Single and paired swaps in a minibinder against a DUF3240 domain-containing protein

The target, a DUF3240 domain-containing protein: MTALSPLVCLVLLIPASAEDRVVDWLLEHPDRRIEFSVHRVAARGPLVQLQADDERVRGFAERVEVKLVLERELCLSLVSSLRVLLENVEGGYWMLPVEAFGTFGHLSRHELAQELA

The starting design, a 93-residue minibinder: SEIVEKLKKEQLEILEKYAKDLDKIIEEHLEKGEEMSHEEYVEKLKKALDEFNEKSEKTAEKLKENGAERLYELVKKFMKYENEEYEATKASN

All structures here are computed rather than measured, so every effect on binding is a prediction.

The starting design mainly holds the target's C-terminal stretch. On binder helix 1, Lys8, Gln11, Leu12 and Leu15 cover target Leu112, Ala113 and Leu116, while binder Asp23 forms a salt bridge with target Arg109. On binder helix 3, Leu71, Leu74, Phe78 and Tyr81 lie along the target between His106 and Glu115. Every swap is made in the binder, on the best design so far.

True or false: with Glu85→Lys, the binder no longer binds as well as the starting design? False; it is predicted to bind about as well. Neither side chain makes a lasting contact with the target from this spot on helix 3, which may be why reversing the charge matters little. Binder Lys20 picks up a contact with target Met1, but the swap is not kept.

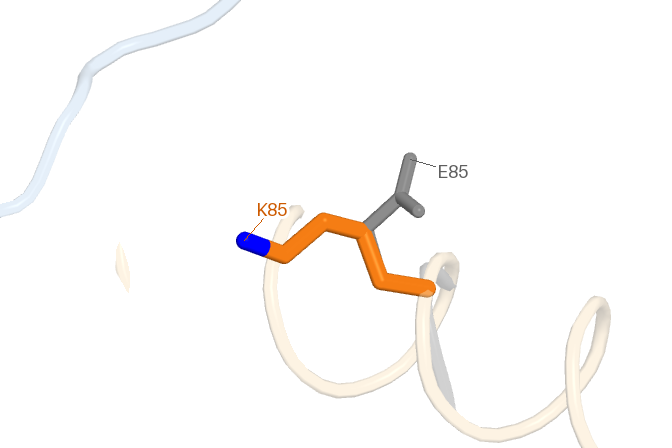
Glu85→Lys, with the old side chain gray and the new one orange; target residues, otherwise blue, are too distant to be drawn. Here and below, any dashes link polar atoms that lie close in one sampled model; the text goes by what most predictions agree on, which may be fewer bonds.

Does Leu71→Lys represent an improvement in binding? No; modelled binding is neither better nor worse. On helix 3, leucine rests against target Glu115, whereas lysine forms a salt bridge with it and hydrogen-bonds to its backbone. The cost of stripping water from the charged groups may offset these gains. Leucine stays.

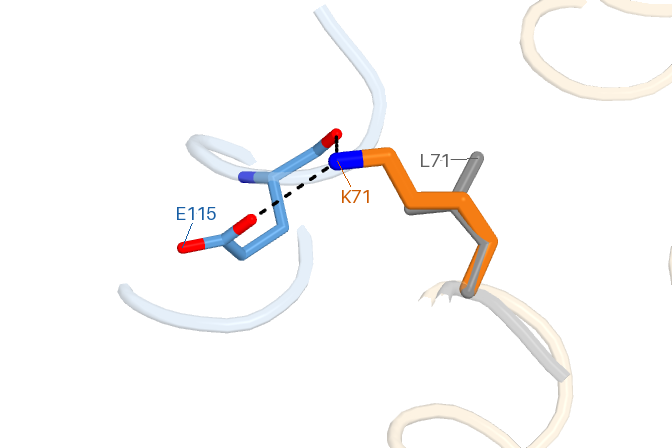
Leu71→Lys beside target Glu115, with the old binder laid onto the new pose.

Do Leu12→Ile and Ile26→Ala together compromise recognition of the target? No, predicted recognition is essentially unaffected. On helix 1, Leu12 touches target Ala113 and Leu116, and isoleucine keeps only the Leu116 contact. Binder position 26 has no stable contact in this pose with either side chain. Neither swap is carried forward.

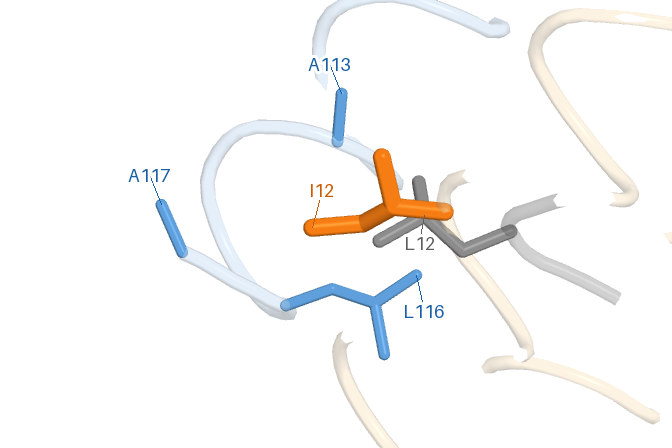
Leu12→Ile with target Ala113, Leu116 and Ala117.

Is the variant with Lys8→Gly and Gln11→Arg worth pursuing for binding? No, it is predicted to bind far worse. Both original helix 1 residues lean on target Leu116, and the variant cannot be placed reliably on the target, so its contacts are unknown. Glycine removes a side chain and may loosen the helix, while arginine adds charge beside a nonpolar residue, but this round cannot separate their effects. Both are dropped.

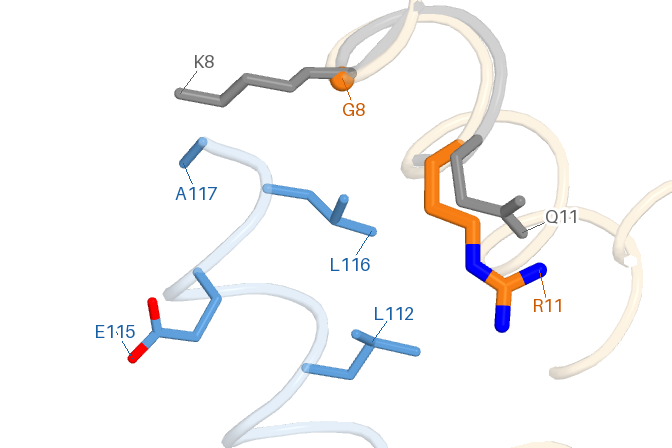
Lys8→Gly and Gln11→Arg laid onto the earlier pose, with target Leu112, Glu115, Leu116 and Ala117.

Does Lys8→Arg leave binding intact? Yes, predicted binding is essentially untouched. Lysine lies against target Leu116, while arginine hydrogen-bonds to the backbone of target Glu115, Leu116 and Ala117. Such bonds at the end of a chain probably compete with water and add little. Lysine stays.

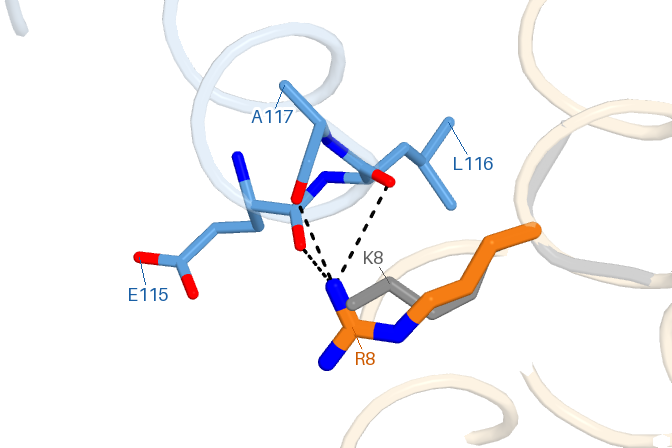
Lys8→Arg with target Glu115, Leu116 and Ala117, the old binder laid onto the new pose.

Does Tyr81→Gln render the binder less effective? No, it is predicted to bind more effectively. On helix 3, tyrosine contacts target His106. Glutamine keeps that contact, reaches target Leu107 and hydrogen-bonds to its backbone, which plausibly helps secure this loop. Elsewhere, binder Lys8 gains a hydrogen bond to the backbone of target Ala117, and binder Ala19 meets target Leu4. This becomes the best design so far.

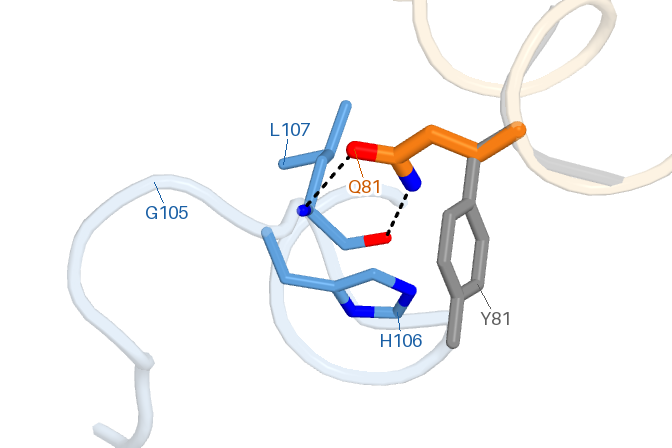
Tyr81→Gln with target Gly105, His106 and Leu107, the old binder laid onto the new pose.

True or false: with Gln11→Met, the binder no longer binds as well as the best design so far? False; computed binding is about equal. Both side chains sit against target Leu116, and the greasier methionine finds no new partner. Glutamine stays.

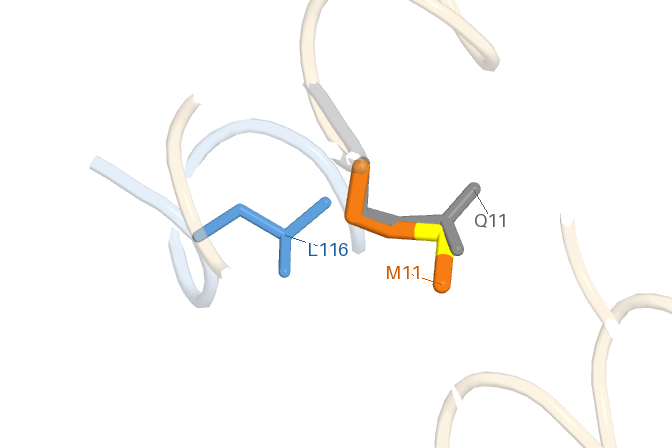
Gln11→Met beside target Leu116.

With binder Gln81 in place, is Lys8→Arg an improvement? No; it is expected to bind neither better nor worse. Lysine already touches target Leu116 and bonds to the backbone of Ala117. Arginine extends the bonding to the backbone of target Glu115 and Leu116, again without evident benefit, and is set aside.

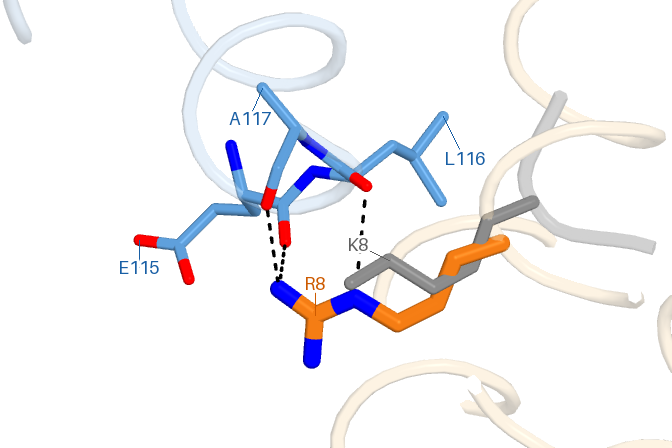
Lys8→Arg with target Glu115, Leu116 and Ala117.

Do Asp23→Gln and Glu27→Ile together compromise recognition? No, predicted recognition improves. Beforehand, Asp23 on helix 1 touches target Ala3 and pairs with target Arg109, while binder Glu27 only grazes target Met1. Afterward the pose shifts: binder Gln23 meets target Glu73, and binder Ile27 settles against Glu73, Leu74 and Ser77 of a target helix.

Removing the negative charges may ease the approach to target Glu73, and isoleucine offers a nonpolar partner for target Leu74. The salt bridge is lost, as are binder Ala19's contacts with target Leu4 and Arg109. Neither swap can be credited alone, and both are carried forward.

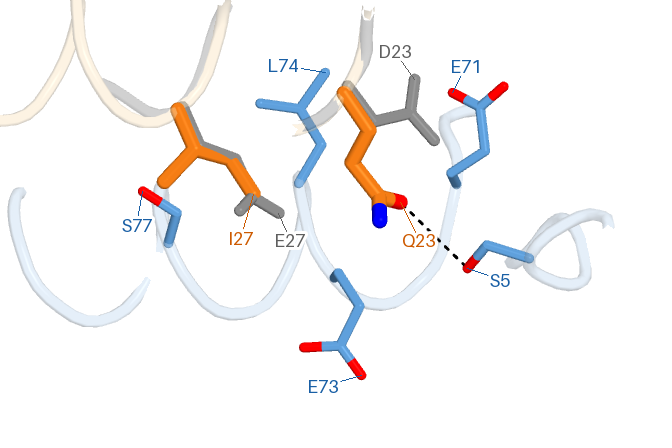
Asp23→Gln and Glu27→Ile with target Glu71, Glu73, Leu74 and Ser77, the old binder laid onto the new pose.

Is Leu30→His worth pursuing? Not for binding, which is predicted to be about the same. In the shifted pose, this helix 1 leucine touches target His29, Ile34 and Leu78. Histidine instead meets target Trp25, His29 and Pro30, apparently an even trade. Leucine stays.

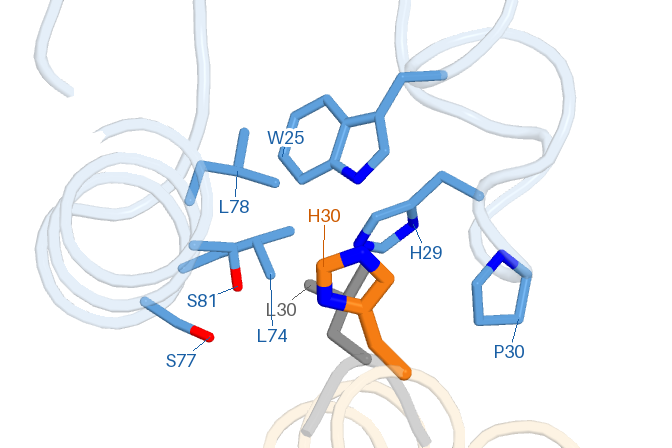
Leu30→His with target Trp25, His29, Pro30 and Leu78.

Does Gln11→Leu leave binding intact? Yes, modelled binding hardly moves. Leucine contacts target Leu116 just as glutamine does. Taken with the methionine result, this suggests that extra hydrophobicity here buys little. The swap is not kept.

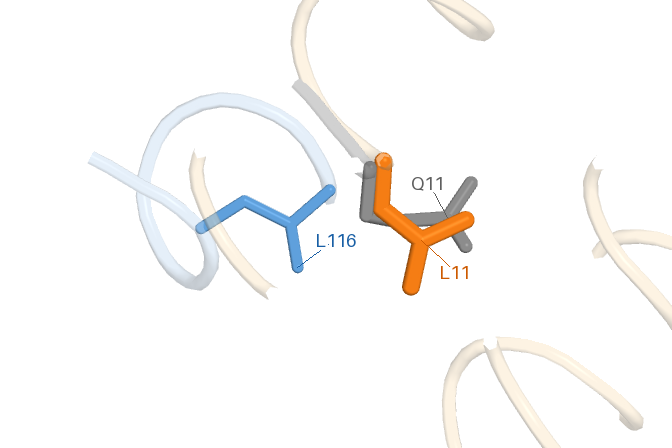
Gln11→Leu beside target Leu116.

Does Lys8→Trp make the binder less effective? Yes, it is predicted to bind less well. Lysine lies along target Leu116, but tryptophan only brushes it. The rigid ring probably fits this spot less readily than the flexible, positively charged chains of lysine and arginine. Binder Leu22 also loses target Arg33, though that happens in neutral rounds too. Lysine stays.

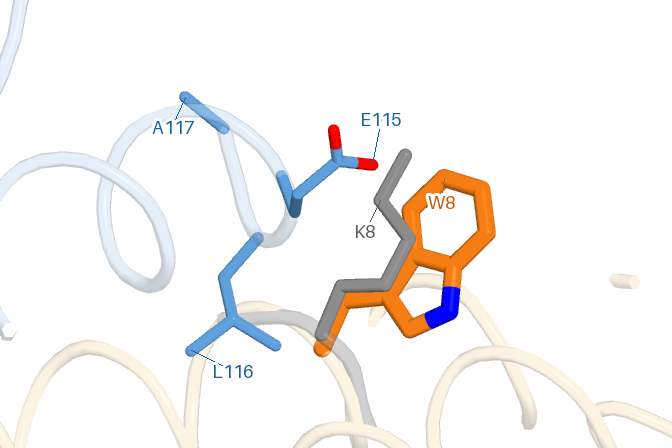
Lys8→Trp with target Glu115, Leu116 and Ala117.

True or false: with His29→Lys, the binder falls behind the best design so far? False; it is predicted to bind better. Both side chains on helix 1 touch target Pro30, so the local contact does not explain the gain. Nearby adjustments may contribute: binder Gln23 now hydrogen-bonds to target Glu71 and touches target Leu74, while binder Leu30 exchanges target His29 and Ile34 for Pro30. The swap is carried forward.

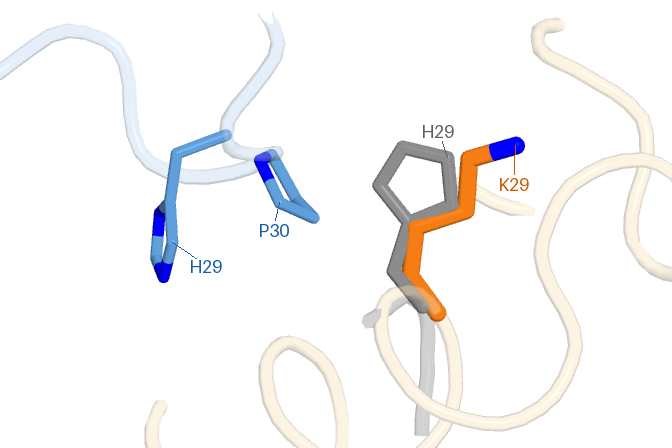
Binder His29→Lys with target His29 and Pro30.

Does Leu30→Gly represent an improvement? No; predicted binding is about level. Leucine touches target Trp25, Pro30 and Ser77, whereas glycine scarcely reaches Pro30. Those contacts may be dispensable, or a new one between binder Thr89 and target Arg32 may compensate. Leucine stays.

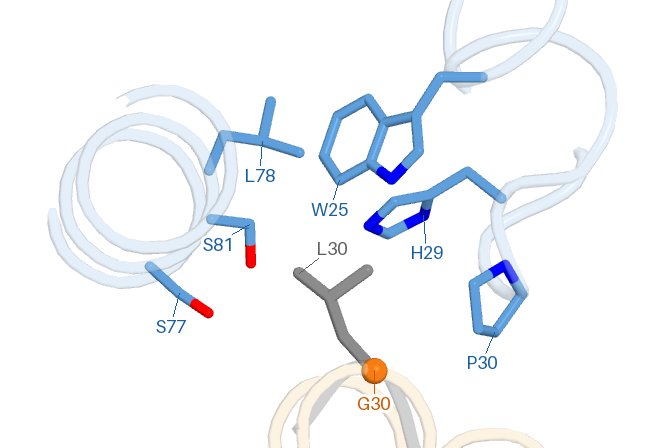
Leu30→Gly with target Trp25, His29, Pro30 and Ser77.

Do Leu30→Gly and Gln81→Tyr together compromise recognition? No, computed recognition is much the same. Glycine again gives up most of leucine's contacts. Tyrosine still touches target His106 and Leu107, but replaces glutamine's hydrogen bonds to them with a bond to the backbone of target Gly105. The starting tyrosine lacks that bond, so a hold on the loop's backbone may matter more than which residue supplies it. Neither swap is kept.

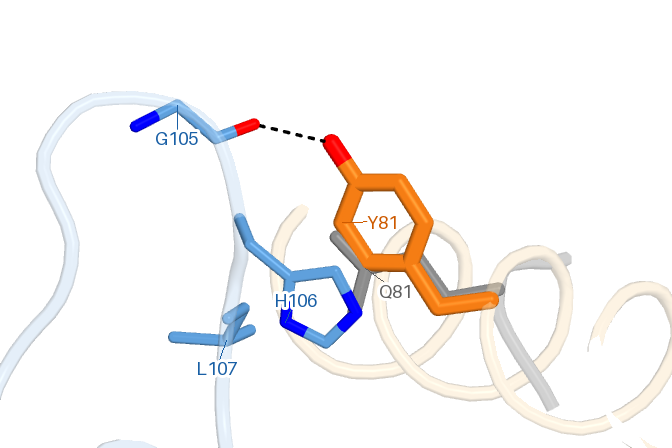
Gln81→Tyr with target Gly105, His106 and Leu107.

Is Glu85→Tyr worth pursuing? Not for binding, which is expected to be unchanged. In the current pose, binder Glu85 forms a salt bridge with target Arg32 and touches Arg33, but also sits near the like charge of target Asp31. Tyrosine keeps only the Arg33 contact, so the lost attraction and the relieved repulsion may cancel. Glutamate stays.

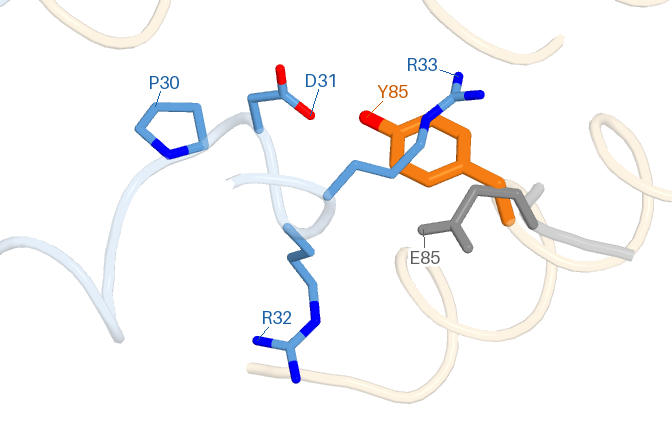
Glu85→Tyr with target Pro30, Asp31, Arg32 and Arg33.

Does Leu74→Val leave binding intact? Yes, the prediction is essentially unchanged. This helix 3 leucine rests against target Leu107 and Glu115, while the shorter valine only skims them and target Leu112. Binder Lys77 also loses touch with target Leu107. The contacts do not explain why the looser fit is tolerated, and the swap is not kept.

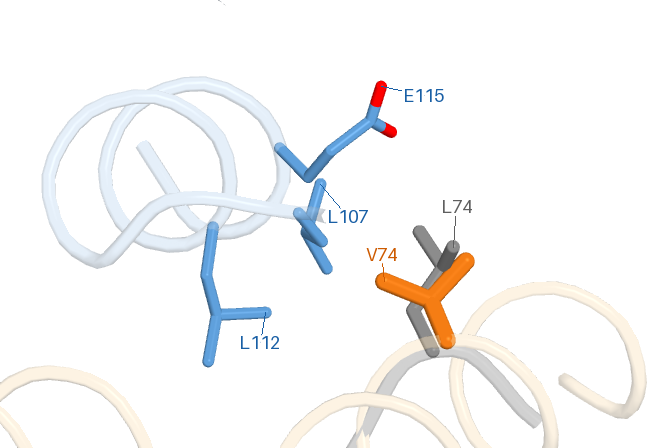
Binder Leu74→Val with target Leu107, Leu112 and Glu115.

The best design overall carries Asp23→Gln, Glu27→Ile, His29→Lys and Tyr81→Gln. It is predicted to bind far better than the start, and its interface is modelled with confidence.

Its sequence: SEIVEKLKKEQLEILEKYAKDLQKIIIEKLEKGEEMSHEEYVEKLKKALDEFNEKSEKTAEKLKENGAERLYELVKKFMKQENEEYEATKASN

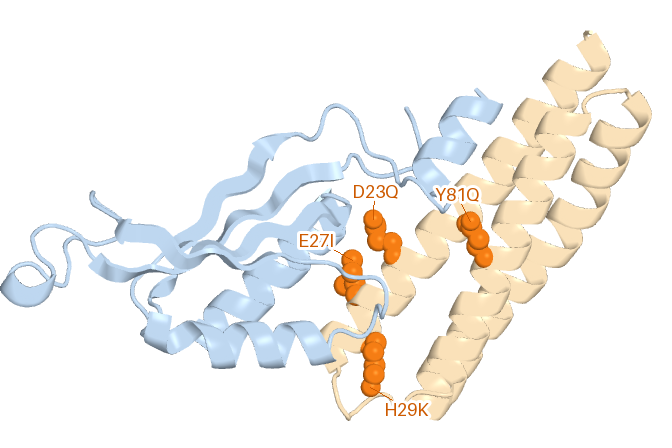
The final complex, with the target pale blue, the binder pale orange and the side chains that differ from the start as orange spheres.

What does this target want from a binder? At the target's C-terminal helix, the predictions favor a long, flexible, positive side chain at binder position 8, while position 11 accepts glutamine, methionine or leucine. Binder Leu12, Leu15 and Phe78 provide nonpolar cover for target Leu112, Ala113 and Leu116, although the latter two binder positions go untested. At binder position 81, the predictions favor a side chain that hydrogen-bonds to the backbone of the target's Gly105 to Leu107 loop, as glutamine does both before and after the pose shifts.

Farther along binder helix 1, they favor neutral Gln23 together with nonpolar Ile27 facing target Glu73 and Leu74, and lysine over histidine at position 29 beside target Pro30. Binder positions 30, 71, 74 and 85 tolerate the swaps tried without predicted gain. The predictions argue against tryptophan at binder position 8, glycine there combined with arginine at 11, and the acidic pair at 23 and 27. An added hydrogen bond or salt bridge does not by itself ensure better predicted binding.